# Fitting a nanobody to the helical surface of FlaF

The site on the bacterial flagellar protein FlaF posed a problem of mixed chemistry. Its helices placed leucines and isoleucines among asparagines, glutamine and charged residues, so a binder had to cover hydrophobic surface without leaving the neighbouring polar groups short of partners. Every structure and binding outcome described here came from computational prediction rather than measurement.

Target sequence: MKDDLPDLSVIEEQALVLSQAAIGLDQARAGKRDPHALTTALEANVEVWVAIRALVDDPATTLQPNICDNLRRLSVFVASTTFMHGLNIPDSTLNTLININLQISEGLLEGAKRRG

Starting nanobody: EVQLVESGGGLVQPGGSLRLSCAASGFTLSLLDSIHWVRRAPGKGEELVARINLFFGYTYYADSVKGRFTISADISKNTAYLQMNSLRVEDTAVYYCAREPGDGRTVSGRVPILHWGQGTLVTVSS

Co-folded model of the target and the binder:
Amino acid sequence: MKDDLPDLSVIEEQALVLSQAAIGLDQARAGKRDPHALTTALEANVEVWVAIRALVDDPATTLQPNICDNLRRLSVFVASTTFMHGLNIPDSTLNTLININLQISEGLLEGAKRRG
Amino acid sequence: EVQLVESGGGLVQPGGSLRLSCAASGFTLSLLDSIHWVRRAPGKGEELVARINLFFGYTYYADSVKGRFTISADISKNTAYLQMNSLRVEDTAVYYCAREPGDGRTVSGRVPILHWGQGTLVTVSS
């Protein structure tokens, strides 16, 4: 194990952390929804989306403007959904957050590949 | 009722153009959805013609239609489109649109269930 991730672009790095947050949410849901584990997973997911918001707002971003707009809308959805439900978040809503992260992770990686 | 409604099919001469529409009715297309155009020609199975990911705008085309067909979507109009140019007799088929809902995947990899329209007939003939 080493620090060999310096070859990852910022975009590829965000794709990785999105999938990691999705796994954390799924483990908290499947692990009988322990309040501490669920709080940790929800907070970690919001932090990933805060970082994505910062990425898309960075003037140096290489993402297309329409993709940036879509990511901003989605970050608002993730934050507001997490805030409004808290620990009472339904399993169906947790699954939605997990799915969002997985789809965005795949799309960011596909975009990086297509750009070369 | 929740449905996809295809339109724009008809009879056209080889070399002609048609634009197919796929309008969502009773629900709103999500940015996380993907739209597929699939065709069934007489004596042949289903062929995936084109696909678009609504969030990223990525497209896929079958080799048989690359350069001639263009898939697009206008979420504000709740509609996807297939622009078909340089039509050939071999393009004669019933064309269906299908919605791949964006909320169907899990960490375990469950495959989304496609939601289909009723189809629109395209006939390319002299």

Residues were numbered sequentially along each chain, with no antibody numbering scheme. In the starting model, the binder's CDR2 loop laid F55, F56 and Y58 against the helices, CDR1 contributed L31, and CDR3 made backbone hydrogen bonds to target N99 and Q103. A script chose the substitutions, all in the binder. Each candidate was built from and compared with the best design so far, called the current lead.

## CDR3 and CDR1 near target N99 and Q103

D103Y replaced a CDR3 aspartate that only grazed target N99 and Q103. According to the prediction, it probably left the binder holding FlaF about as tightly as before. The tyrosine made a backbone hydrogen bond to target N99, but its ring found no steady packing, which may explain the lack of benefit. The starting design remained the current lead.

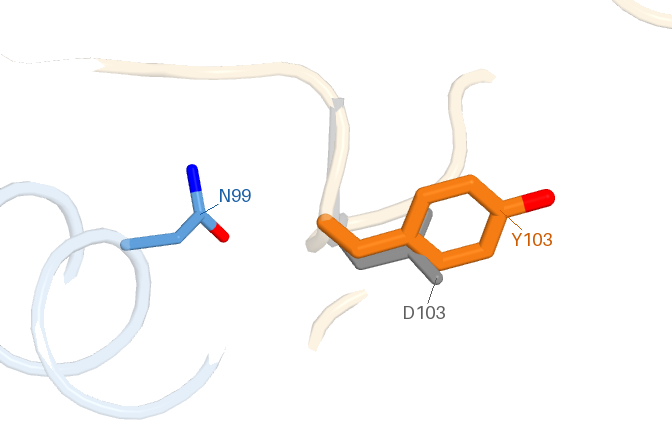
Binder D103Y beside target N99, with the old side chain in gray, the new one in orange and the target in blue. The close-ups each come from a single predicted structure, whose polar contacts are dashed; the description keeps to bonds found in a majority of the models.

L32M changed a CDR1 leucine in faint contact with target L74, I100, Q103 and I104. With L32M, the modelled binder held the target about as firmly. The flexible methionine settled against target I100 and Q103, apparently too small a gain to matter, and it was not kept.

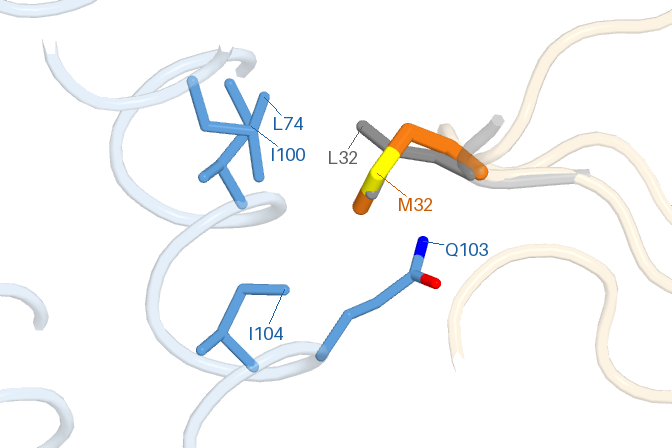
Binder L32M with target L74, I100, Q103 and I104.

## CDR2 and the middle of CDR3

F56M+G102H+D103T altered two loops. Binder F56 had rested on target I67, I104 and G107, while G102 had made backbone hydrogen bonds to target N99 and Q103, the pair that D103 brushed. The predicted outcome was a binder likely far looser than the current lead. No reliable bound arrangement emerged, and the candidate was dropped. Removing an aromatic ring or crowding the glycine position could have been responsible, but the effects could not be separated.

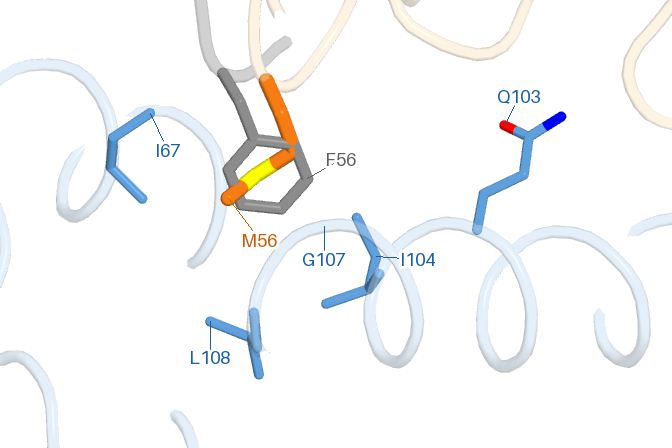
Binder F56M with target I67, Q103, I104, G107 and L108.

G104Y put a large ring on a CDR3 glycine that scarcely reached target N99. The computed outcome for engagement of the target was essentially no change. The tyrosine leaned against N99, suggesting that there was room for bulk but little reward for covering this polar side chain. Glycine stayed.

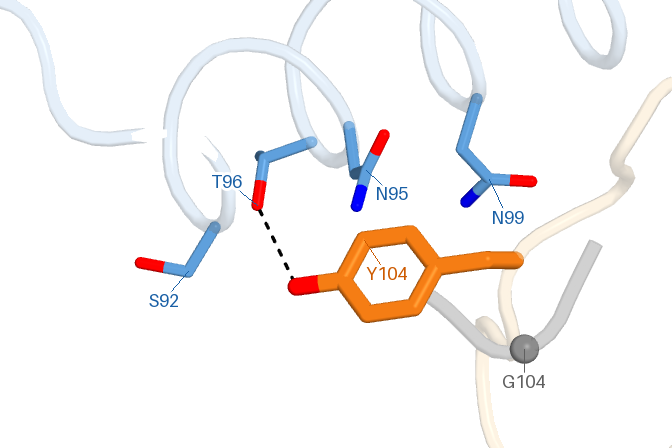
Binder G104Y with target S92, N95, T96 and N99.

G104L came next, at the same glycine on the fringe of target N99. The predicted call was that it did little to binding. Leucine also only skimmed N99 and was not adopted. With aromatic and aliphatic replacements both neutral, the position looked peripheral.

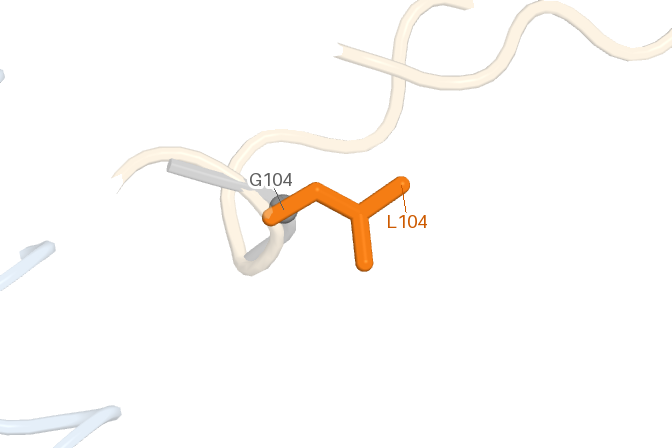
Binder G104L, with no target residue close enough to be drawn.

G102T+D103G+G104Y rewrote the stretch in which binder G102 bonded through its backbone to target N99 and Q103 and the next two residues made only glancing contact. In this mutant, predicted binding was preserved. All three new residues touched the target only lightly, and binder L31 lost its contact with target N70. The contacts did not explain why these losses cost so little. The current lead was unchanged.

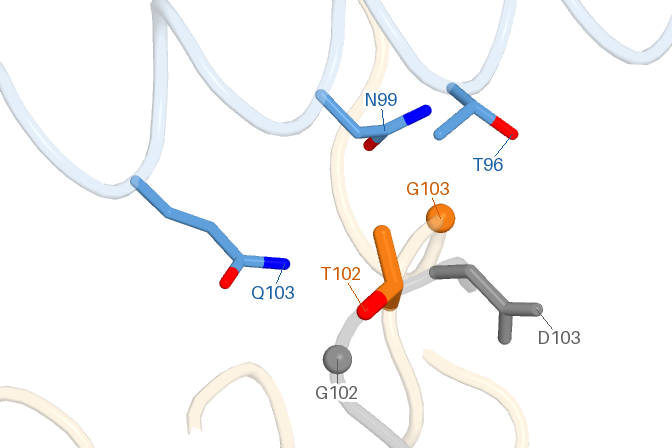
Binder G102T and D103G with target T96, N99 and Q103.

## CDR3 along the helix from target N99 to E106

R105Y replaced a CDR3 arginine whose only steady contact was a backbone hydrogen bond to target N99. The prediction was that it probably left the binder gripping FlaF more tightly. Tyrosine kept that bond, lay across target N99, L102, Q103 and E106, and hydrogen-bonded to E106. A flat ring plausibly covered the leucine and the carbon portions of its polar neighbours better than a mobile, charged chain had. This candidate became the current lead.

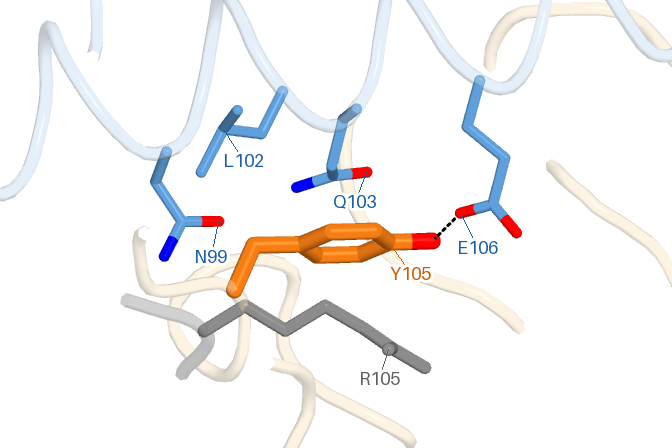
Binder R105Y with target N99, L102, Q103 and E106.

Y105F removed the hydroxyl from that tyrosine, the hydrogen-bond partner of target E106. With Y105F, the binder was predicted to hold on about as firmly. Phenylalanine retained the backbone bond and the packing against target N99, Q103 and E106, but lost the E106 hydrogen bond and the L102 contact. The ring therefore seemed to supply most of the benefit. Tyrosine was retained.

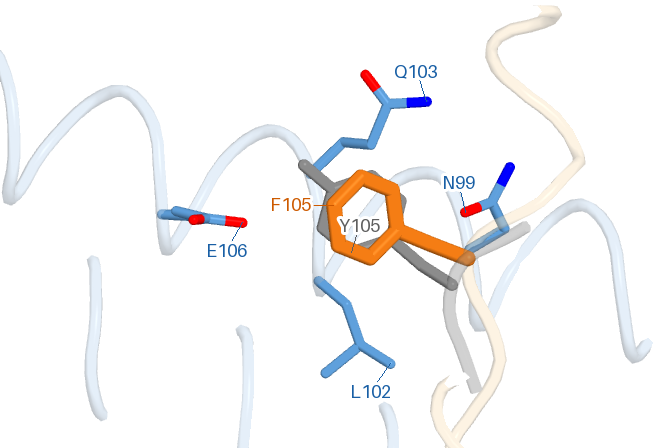
Binder Y105F with target N99, L102, Q103 and E106.

D103Y was then tried in the current lead, where binder D103 just brushed target N99. The computed outcome was a likely tighter binder, and the substitution was carried forward. The new tyrosine hardly touched N99 either, while binder G102 lost its backbone bond to target Q103 and binder Y105 stopped packing against target N99. These contacts did not account for the gain. Since D103Y had earlier been neutral, its value apparently depended on having Y105 nearby.

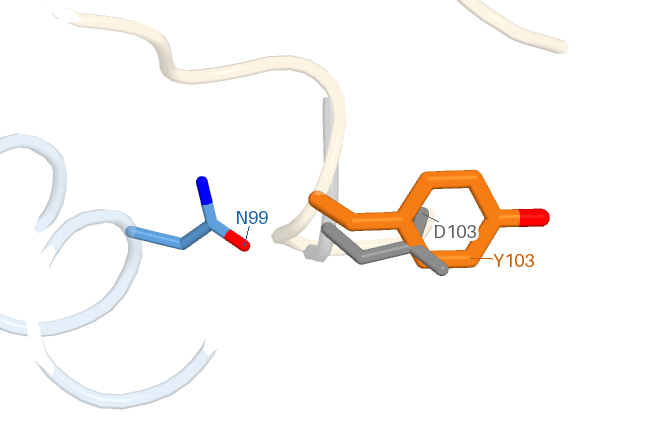
Binder D103Y beside target N99.

## In and around the contact surfaces of the three loops

I52L changed a CDR2 residue with no lasting target contact. The predicted outcome for engagement of FlaF was an improvement, and L52 joined the current lead. Leucine made no steady contact either, so any effect was presumably indirect, perhaps through the way its different branching supported the loop bearing F55, F56 and Y58.

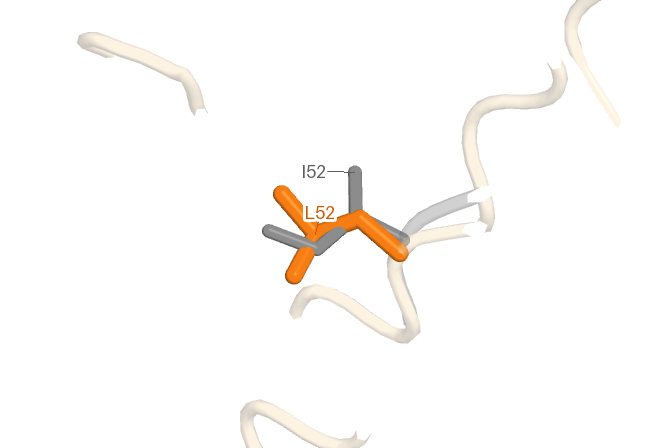
Binder I52L, with no target residue near enough to be shown.

G102T was examined alone, at a CDR3 glycine that by now only grazed target N99 and Q103. The predicted call was a large reduction in binding, and the candidate was discarded. Threonine pressed on target Q103 and binder V107 reached target L102. However, target E106 lost both its packing and hydrogen bond with binder Y105 and its salt bridge with binder R110. In this background, the branched side chain may have shifted CDR3 away from the glutamate.

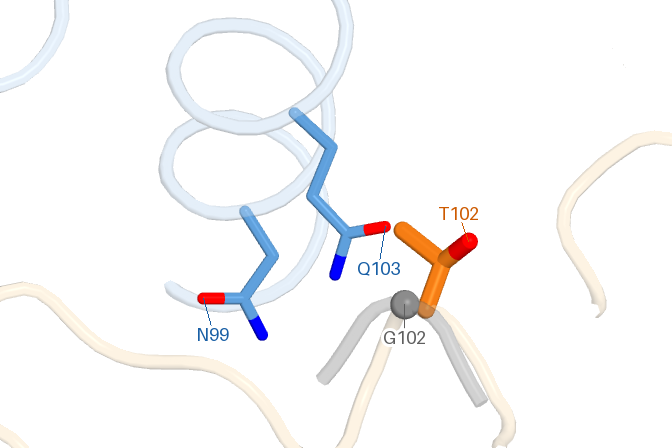
Binder G102T with target N99 and Q103.

L32M was revisited, with binder L32 now lying against target I100 and Q103 and making a backbone hydrogen bond to Q103. In this mutant, modelled binding was diminished, so leucine stayed. Methionine kept those interactions and added target L74 and I104, which left the loss unexplained. Touching more residues evidently did not guarantee a better fit.

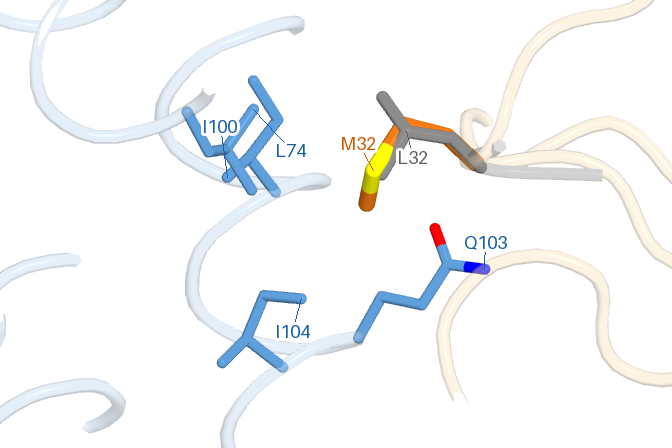
Binder L32M among target L74, I100, Q103 and I104.

S30P+F55L+Y105R reached into all three loops. Binder S30 had no steady contact, whereas F55 covered target N70, L71, L74 and I104 and made a backbone bond to N70. Binder Y105 lay on target L102, Q103 and E106, with hydrogen bonds to N99 and E106. By prediction, the combination probably left the binder attached far less tightly. It gave no trustworthy complex and was rejected. Losing two well-seated rings was a plausible cause, although the proline could also have contributed.

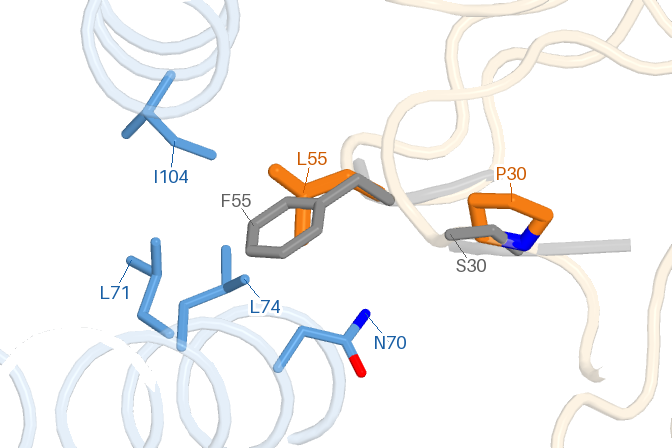
Binder F55L and S30P with target N70, L71, L74 and I104.

S30P alone changed only the CDR1 serine that stood clear of the target. With S30P, the modelled binder held FlaF far less firmly, and serine was kept. Proline made no steady contact, but backbone hydrogen bonds disappeared between binder L32 and target Q103 and between binder Y105 and target N99. Proline restricts backbone geometry and lacks an amide hydrogen, so it may have distorted CDR1 and disturbed the binder's seating. The preceding loss thus could not be pinned on the missing rings.

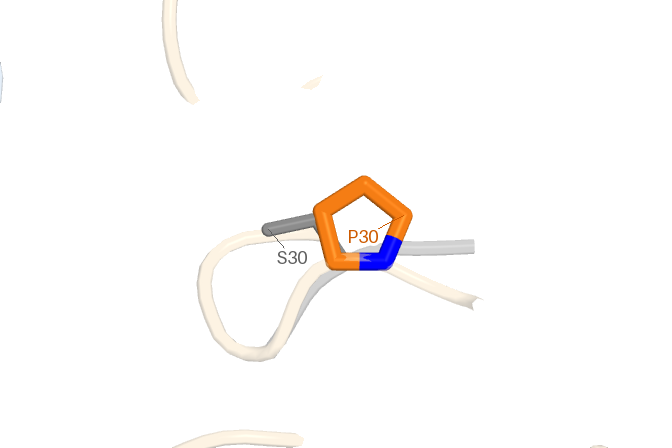
Binder S30P, with no target residue within drawing range.

L32M+N53D+G102T combined a substitution in each loop. Binder L32 had contacted target I100 and Q103, N53 had no steady partner, and G102 lightly touched target N99 and Q103. The predicted outcome was a binder likely tighter than the current lead, and all three were kept. Methionine spanned target L74, I100, Q103 and I104 and preserved the backbone bond to Q103. Threonine packed against target N99 and hydrogen-bonded to its backbone and to Q103, while binder Y105 regained its packing on N99. Binder D53 made no steady contact.

L32M and G102T had each hurt this same lead when made separately. Here the loops may have settled so that threonine's hydroxyl could find polar partners. N53D was never tested alone, so no single substitution could take the credit.

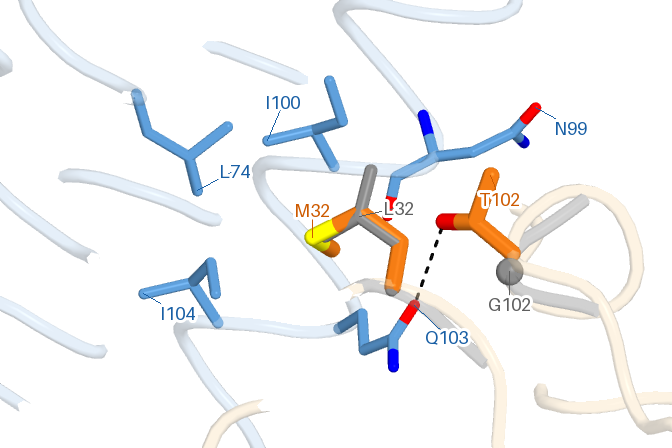
Binder L32M and G102T with target L74, N99, I100, Q103 and I104.

## The whole interface

The best design overall carried L32M+I52L+N53D+G102T+D103Y+R105Y and was predicted to bind far better than the starting nanobody.

Final sequence: EVQLVESGGGLVQPGGSLRLSCAASGFTLSLMDSIHWVRRAPGKGEELVARLDLFFGYTYYADSVKGRFTISADISKNTAYLQMNSLRVEDTAVYYCAREPTYGYTVSGRVPILHWGQGTLVTVSS

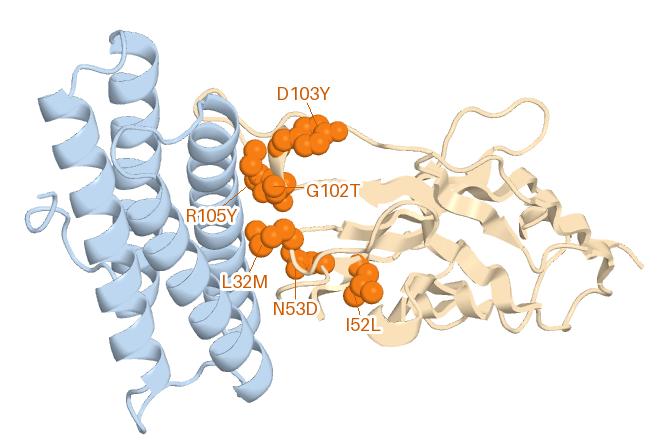
The final complex, with FlaF in pale blue, the binder in pale orange and the side chains that differ from the start as orange spheres.

The predictions favored an aromatic ring at binder position 105, either tyrosine or phenylalanine, lying along the helix from target N99 to E106, with binder R110 pairing with E106. Every lead also retained the CDR2 aromatics. In the final model, F55 and F56 covered the hydrophobic patch around target I67, L71, L74 and I104, and Y58 bonded to the backbone at target G107 and G111. None of these three was varied alone.

Other preferences depended on context. Methionine at binder position 32 and threonine at 102 were favored only when introduced together with D53, and tyrosine at 103 only with Y105. Leucine was preferred to isoleucine at 52 despite making no steady contact, while bulk at 104 brought nothing. The predictions argued against proline at 30, against combinations that stripped rings from the interface, and against changes that cost CDR3 its whole hold on target E106.